# A minibinder on the helical face of a HEPN domain-containing protein

The target, a HEPN domain-containing protein or one domain of it: MYESQELEFKNIHEAASEIRKIDVSEECVRIMSKKAVFLCIKLHNVRNAVANILKQEMISAKGDATVSQYTVNCAKENTDVLLMGTLSQYLCLISKMRLQGYYMGEKKAEYDAVASDIEKILKPRLQKK

The starting minibinder, 63 residues long: MLLYSEAKNRKEALREIIEEAKKNPKIIEVRIFRDGNYLIAFARYRGEDGEIHSESLAHIKIQ

Predicted starting complex, target first:
């Protein structure tokens, strides 16, 4: 039988502190700490096209998202979006959404804005003490 | 993202997406979303864990 304890980390610094105790490289600490902080982000009233792409990109980043069932049958034009994942997955999502925007011409600003909104929410989680 | 292209019309864009999807026999579904003159496609497949995975397949601007 093994001793075990539940841990929850508010930010990357707390996660790194515990990971470092396991005698891993500092590179491993940096990579792993971003995988140990989980959060949900709710976006309100997102245009259906953006919401659908956001969900698929979050799944591609190995997280997940919930959007309204009515986005597929066009019963509504907008949906709330609930994103679920680790800091690592959100950083990947941000990059993916900015890349989508790069190829969207005049729609770039909307895709960049979604990425930036998520980035702002992550900022306290990436801070040191 | 794998395929970036421009197409003359919707029919040509869909043909390109289908051809790209055929390169990976593990794909069980292709989801295509439209945003203005852009078609954005994602390939979906079932992983060994039984969960559905999604991956960018194509981004095509229609003329």
């Amino acid at each position: 039988m093994y001793e075990s304890q539940e841990l929850e980390f508010k930010n990357i610094h707390e996660a790194a502190s515990e990971i470092r105790k396991i005698d891993v490289s500092e590179e491993c600490v940096r990579i792993m700490s971003k995988k140990a902080v989980f959060l949900c982000i709710k976006l309100h009233n997102v245009r259906n096209a953006v919401a659908n792409i956001l969900k698929q990109e979050m799944i591609s980043a190995k997280g997940d998202a919930t959007v309204s069932q009515y986005t597929v049958n066009c019963a509504k034009e907008n949906t709330d979006v609930l994103l679920m994942g680790t800091l690592s997955q959100y950083l990947c999502l941000i990059s993916k959404m900015r890349l989508q925007g790069y190829y969207m011409g005049e729609k770039k600003a909307e895709y960049d804005a979604v990425a930036s909104d998520i980035e702002k929410i992550l900022k306290p989680r990436l801070q040191k003490k | 993202m794998l395929l970036y292209s421009e197409a003359k019309n919707r029919k040509e864009a869909l043909r390109e997406i289908i051809e790209e999807a055929k390169k990976n026999p593990k794909i069980i579904e292709v989801r295509i979303f439209r945003d203005g003159n852009y078609l954005i496609a994602f390939a979906r497949y079932r992983g060994e864990d039984g969960e559905i995975h999604s991956e960018s397949l194509a981004h095509i601007k229609i003329q």

The site lay mainly on helices. One stretch of the target presented A49, N52, I53, Q56, E57, I59 and S60, flanked by the loop residues R47 and K62, while another contributed Q100, Y103, M104, K107 and Y111. The binder met this surface with strand 2 (F33, D35), strand 3 (Y38, I40, F42, R44), strand 4 (H53, S54, H59) and a loop bearing Y4.

All structures and binding changes here were computed rather than measured, reflecting how a predictive model rated each interface. Each mutant was made from, and compared with, the best design up to that point, called the parent.

## Strand 4

The first mutant combined S to E at position 54 with E to I at position 55. Binder S54 had hydrogen-bonded to target Q56, rested against I59 and made a backbone hydrogen bond to S60, which binder E55 only grazed. When introduced into this binder, the pair impaired predicted binding. The new glutamate kept the I59 and S60 contacts, but target Q56 lost its bonds to binder positions 54 and 44. A carboxylate may have been poorly suited beside an isoleucine, although neither replacement was tested alone.

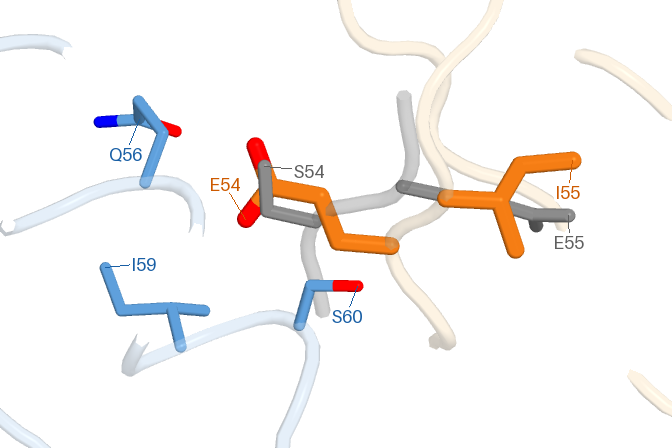
S to E at position 54 and E to I at position 55 near target Q56, I59 and S60, with old side chains gray, new ones orange and target residues blue. Each close-up shows one of several predicted models, with close polar atoms joined by dashes; the description keeps to bonds found in a majority of the models.

Next came S to F at position 56, where the serine had scarcely reached target E57. Versus the parent, this mutant was predicted to bind better, and it became the new parent. The ring lay against target Q100, probably covering surface that serine was too small to reach. Elsewhere, binder Y38 gained contacts with target E106 and K107, while binder H59 gave up its hydrogen bond to Q100.

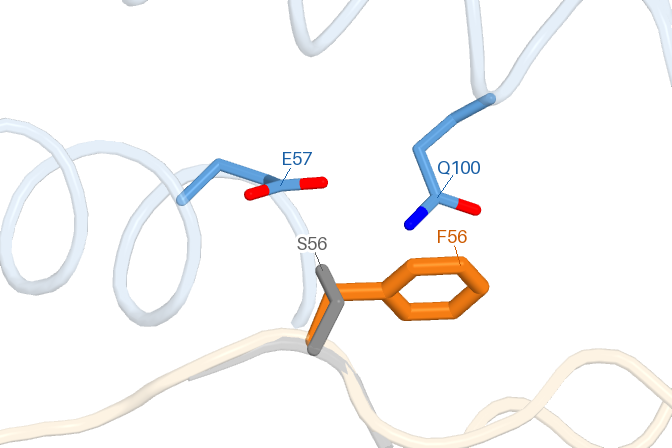
S to F at position 56, with target E57 and Q100.

## Strands 2 and 3

D to E at position 35 lengthened a side chain that had formed salt bridges with target R47 and K107, hydrogen-bonded to Y111 and touched A49. The prediction was a probable impairment. Glutamate retained the R47 and Y111 interactions but lost the salt bridge to K107 and approached the like charge of target E110. The extra methylene apparently put a suitable charge in a less suitable place.

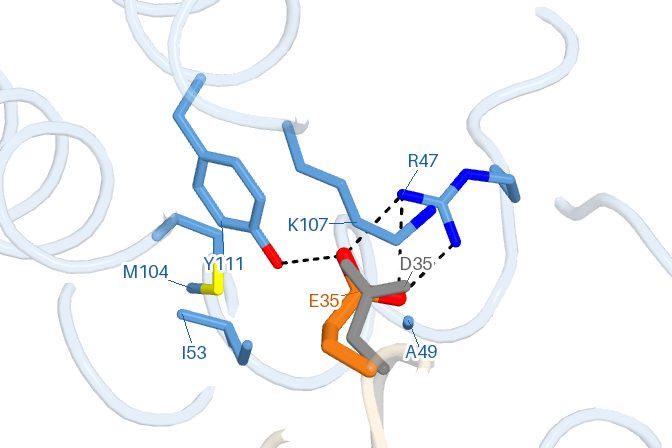
D to E at position 35, among target R47, A49, K107 and Y111.

R to H at position 44 replaced a hydrogen-bonding partner of target Q56. Swapped into the parent, histidine left modelled binding about the same, and it was not retained. It also bonded to Q56, suggesting that arginine's length and charge were dispensable.

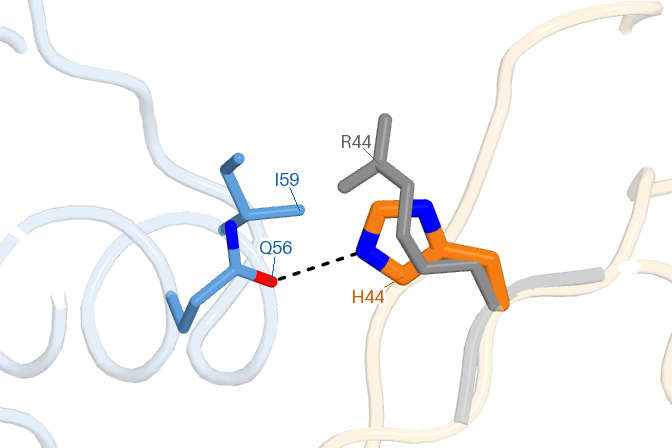
R to H at position 44, beside target Q56 and I59.

The next replacement was Y to E at position 38. The tyrosine had lain against target M104 and K107, with hydrogen bonds to E106 and the M104 backbone. With this change made, predicted binding went down sharply. Glutamate kept only the packing against M104, and its neighbours suffered too: binder I40 lost target M104, binder F42 lost target I53, and binder H59 traded its bond to the target Y103 backbone for one to Q100. Exchanging a ring for a negative charge, beside a methionine and near acidic E106, was the likely cause.

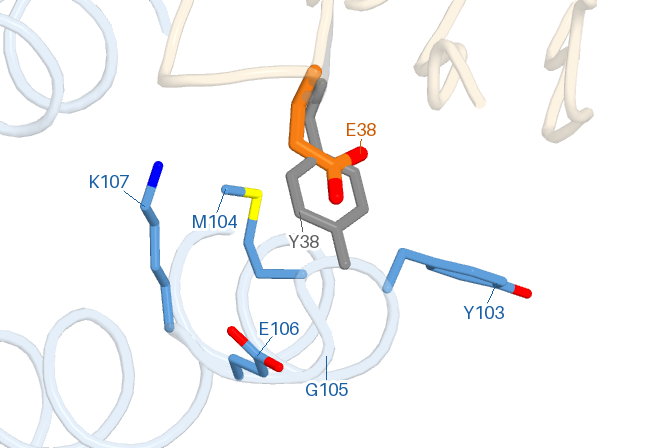
Y to E at position 38, with target residues Y103 through K107.

F to Y at position 33 was paired with R to Q at position 44. The phenylalanine had covered target N52 and Q56, and the arginine had bonded to Q56. When introduced together, the replacements had no appreciable effect on computed binding, and the parent stood. Tyrosine preserved the packing and added a hydrogen bond to Q56, while glutamine took over the arginine's bond. The added bond may have done little more than repay the cost of removing water from the hydroxyl.

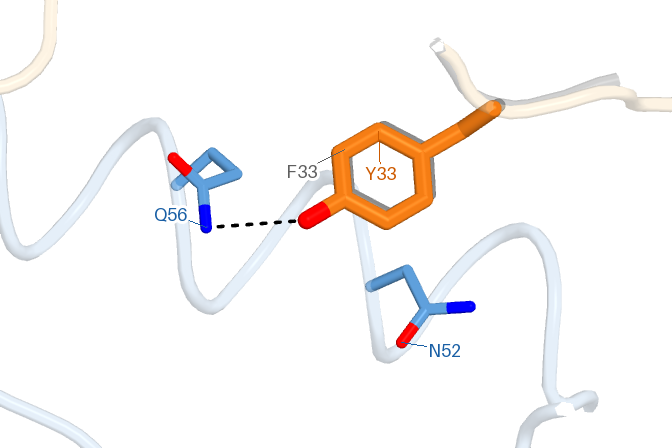
F to Y at position 33, against target N52 and Q56.

Another mutant joined Y to N at position 4, where the ring had touched target Y103, with F to M at position 33, over target N52 and Q56. Versus the parent, it was expected to bind worse. Asparagine still touched Y103, now joined by binder L3. Methionine kept both old contacts and reached target I53, which binder F42 ceased to touch. Two aromatic rings had gone at once, so either loss could have been responsible.

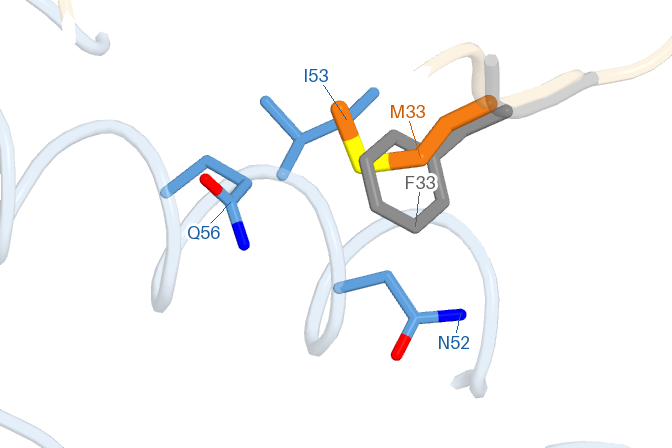
F to M at position 33 in the double mutant, with target N52, I53 and Q56.

F to M at position 33 was then made alone, again removing the ring from target N52 and Q56. The model indicated a probable impairment. Methionine once more gained target I53 as binder F42 lost it. This replacement was therefore unfavorable by itself, perhaps because a flat, rigid ring fitted the two target amides better than a flexible chain did.

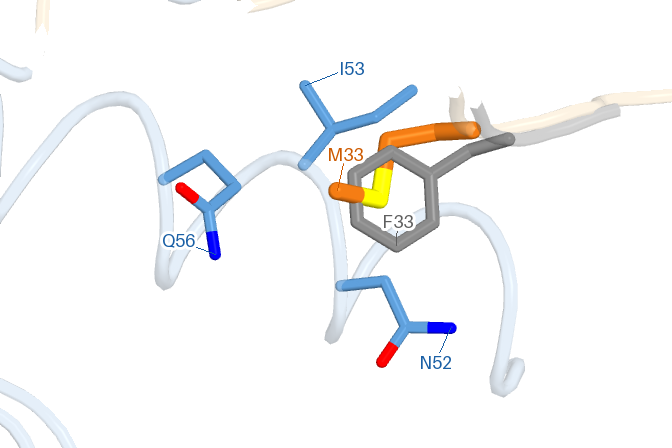
F to M at position 33 alone, with target N52, I53 and Q56.

R to K at position 34 altered a residue in only glancing contact with target A49. Placed in the parent, lysine did not appreciably alter predicted binding and was not kept. It remained just as peripheral, consistent with a conservative exchange that the target hardly sensed.

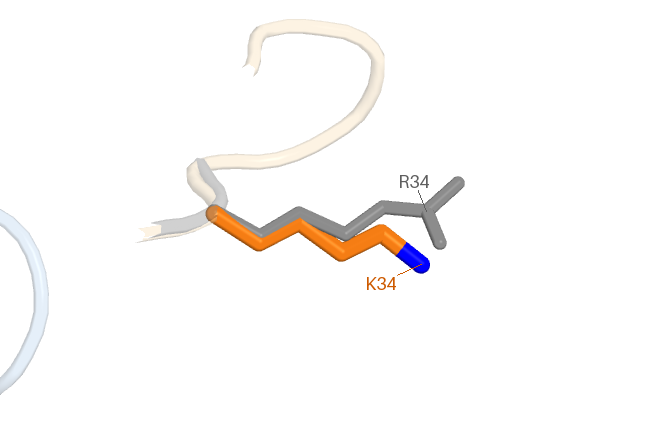
R to K at position 34, with no target residue near enough to be drawn.

## Position 54 and the N-terminal loop

S to V at position 54 removed the hydroxyl from a residue that had bonded to target Q56, touched I59 and made a backbone bond to S60. With valine in place, predicted binding went up, and this mutant became the parent. Valine kept the backbone bond and nestled against both I59 and S60. The Q56 bond thus proved expendable. A small nonpolar side chain probably suited I59 better than serine or glutamate, and its branching may also have favored the strand conformation.

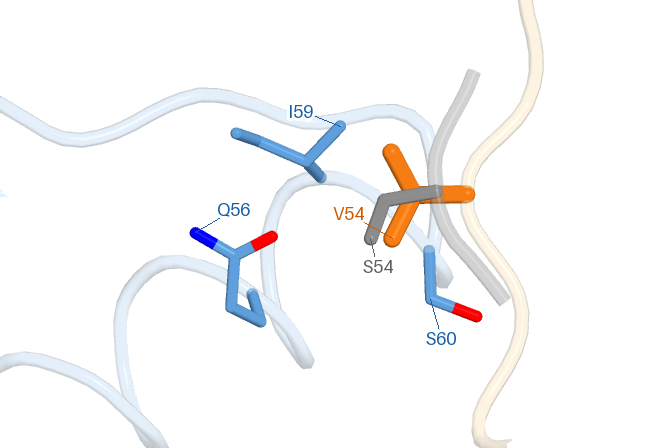
S to V at position 54, with target Q56, I59 and S60.

Y to F at position 4 came with K to R at position 22. The tyrosine had leaned on target Y103, whereas the lysine, in the binder's first helix, had no lasting target contact. When introduced into this binder, the pair had essentially no effect on modelled binding and was not carried forward. Phenylalanine still met Y103, suggesting that the hydroxyl mattered little, and arginine stayed out of the interface. Binder F42 lost its contact with target I53 at no evident cost.

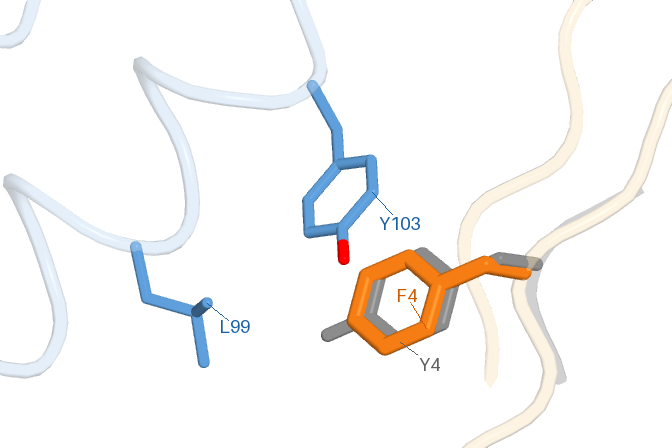
Y to F at position 4, near target L99 and Y103.

Y to F at position 4, beside target Y103, was also combined with L to E at position 2, where leucine had lacked a consistent partner. Versus the parent, this mutant was predicted to bind about equally well, so the parent remained. Glutamate formed a salt bridge with target K96, and phenylalanine touched target L99 as well as Y103. Binder H59 regained its bond to target Q100, but binder I40 and F56 lost their packing against target M104 and Q100, respectively. Gains and losses may have cancelled, or a salt bridge at the rim may have been worth little.

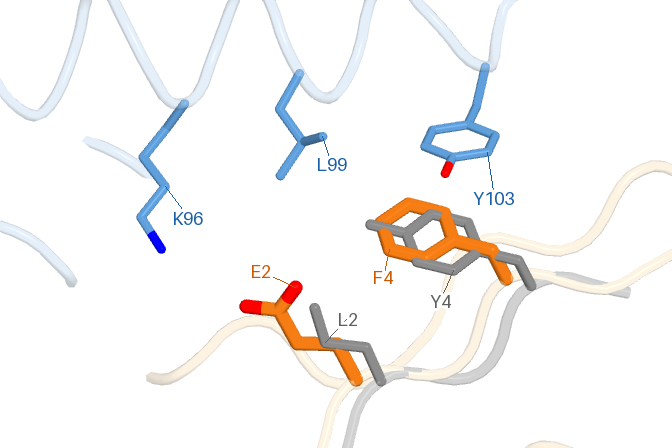
Y to F at position 4 and L to E at position 2, with target K96, L99 and Y103.

## Around position 42

Y to H at position 38 was made together with F to Y at position 42. The old tyrosine had engaged target M104, E106 and K107, and the phenylalanine had spanned target I53, Q56 and E57. The computed outcome was a probable improvement, and both replacements entered the parent. Binder Y42 kept the ring's packing and added a hydrogen bond to E57, while binder H38 touched only M104. Around target Q100, binder I40 and H59 gained contacts as binder F56 drew back. The new bond to E57 was a plausible source of the gain, but the two replacements were not separated.

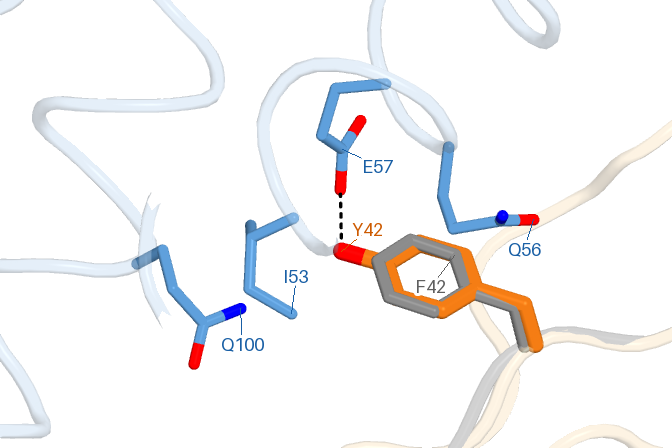
F to Y at position 42, with target I53, Q56, E57 and Q100.

Y to F at position 42 was then paired with H to N at position 59. The tyrosine had bonded to target E57, and the histidine had bonded to target Q100 while lying against Y103 and M104. Swapped into the parent, the pair impaired expected binding. Phenylalanine packed as before without the E57 bond, and asparagine kept only the Q100 bond. Either loss could have mattered, and fresh packing by binder F33, I40 and V54 evidently did not compensate.

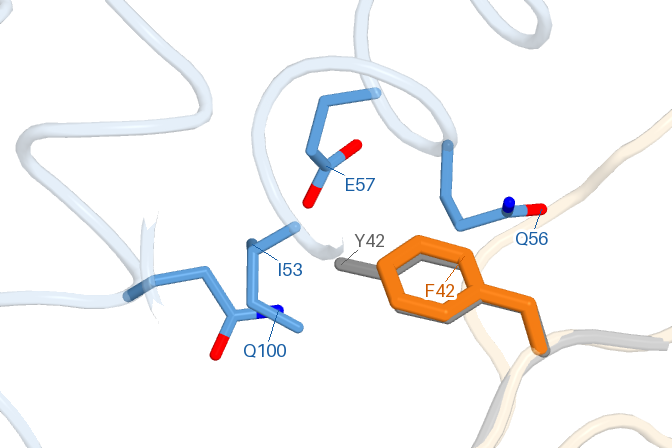
Y to F at position 42, with target I53, Q56, E57 and Q100.

Y to K at position 42 replaced the ring that had covered target I53, Q56 and E57 and bonded to the last of these. With this replacement, predicted binding fell steeply. Lysine made a salt bridge with E57 but reproduced none of the packing. A complementary charge was apparently no substitute for a broad aromatic surface.

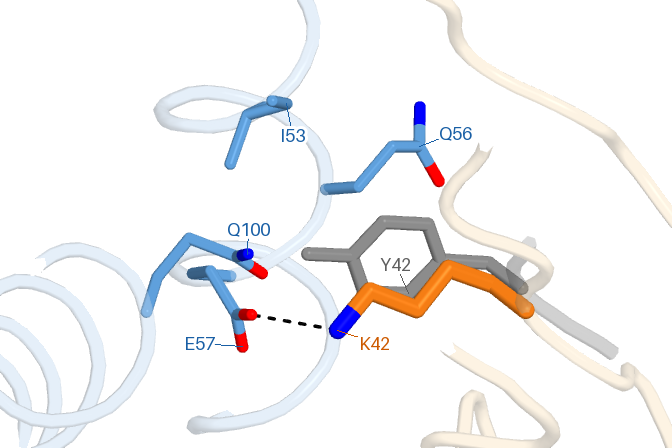
Y to K at position 42, with target I53, Q56, E57 and Q100.

## The flanking strands

F to L at position 33 accompanied D to I at position 35. The ring had rested on target N52 and Q56, and the aspartate had linked target R47, K107 and Y111. When introduced into this binder, the replacements severely impaired computed binding. The binder could not be placed reliably, so no new contacts could be assigned. Loss of the charged network was a reasonable suspect, though loss of the ring may have contributed.

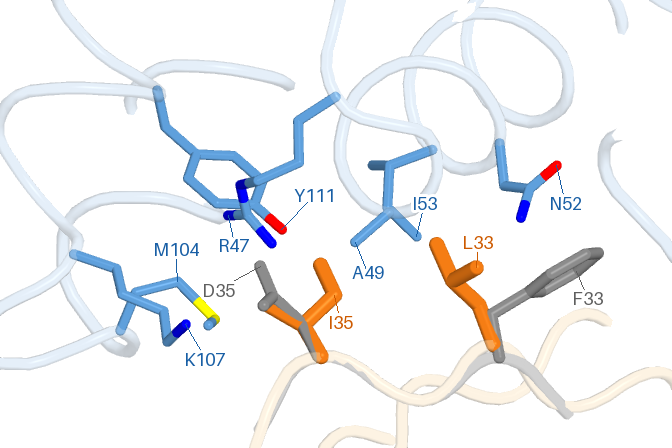
D to I at position 35 and F to L at position 33, overlaid on the parent's pose near target R47, N52, K107 and Y111.

D to K at position 35 reversed the charge that had paired with target R47 and K107. Versus the parent, this mutant was predicted to bind far worse. Its position on the target was again uncertain. Repulsion from the two basic residues was the natural inference, and here a single replacement had sufficed.

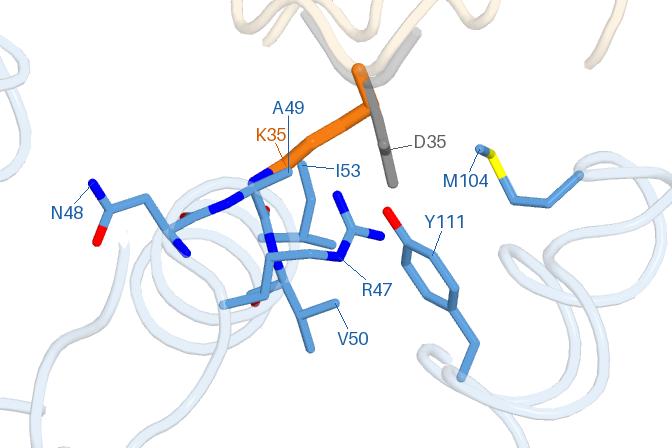
D to K at position 35, overlaid on the parent's pose near target R47, A49, M104 and Y111.

V to T at position 54 was combined with F to L at position 56. Valine had touched target I59 and made the backbone bond to S60, while phenylalanine by now only brushed target E57 and Q100. The prediction was a probable impairment, and a large one. The binder adopted a different pose, with threonine against target L91 and C92 and leucine just reaching target L91 and E119. The parent's modest contacts at these positions did not explain so great a change.

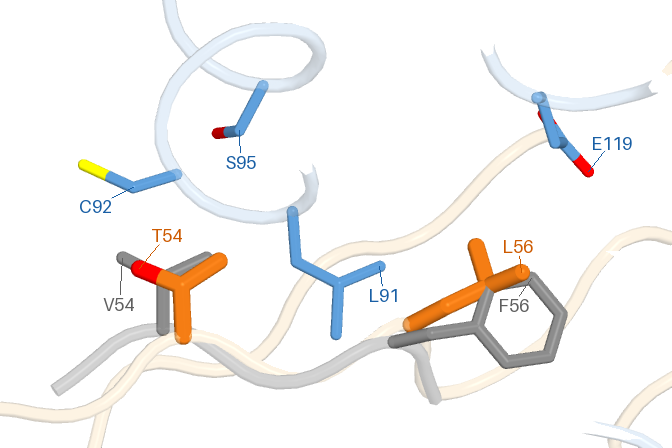
V to T at position 54 and F to L at position 56, with the parent overlaid on the new pose near target L91, C92, S95 and E119.

## The interface as a whole

The best design overall: MLLYSEAKNRKEALREIIEEAKKNPKIIEVRIFRDGNHLIAYARYRGEDGEIHVEFLAHIKIQ

It carried S to F at position 56, S to V at position 54, Y to H at position 38 and F to Y at position 42. It was predicted to bind far better than the starting design, and its interface was modelled with confidence.

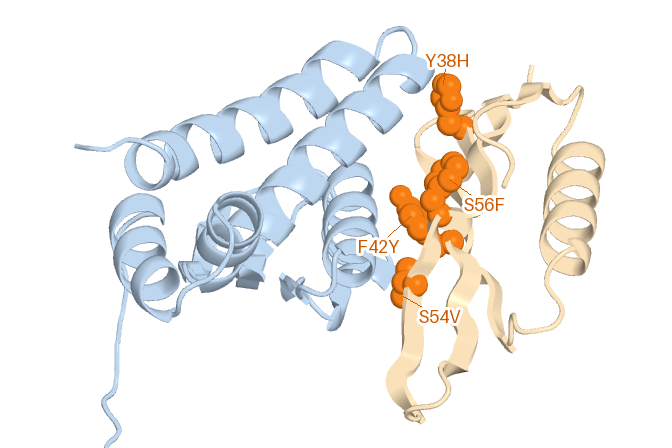
The final complex, with the target pale blue, the binder pale orange and side chains that differ from the start as orange spheres.

The predictions favored a short acidic side chain at binder position 35, where aspartate joined target R47, K107 and Y111, and aromatic rings at positions 33 and 42, over the helix bearing target N52, I53 and Q56. The best combination had tyrosine at 42, bonded to target E57, and histidine at 38, against target M104. Strand 4 did best with valine at 54 and phenylalanine at 56. Binder I40, H53 and H59 supplied further contacts but were never varied alone, while position 44 accepted other hydrogen-bonding residues and positions 4 and 34 tolerated conservative replacements.

The predictions disfavored lengthening the aspartate or reversing its charge, putting methionine at 33, and exchanging the ring at 38 for glutamate or that at 42 for lysine. A new salt bridge was no guarantee of better modelled binding: the favored designs kept their polar contacts alongside broad, close packing.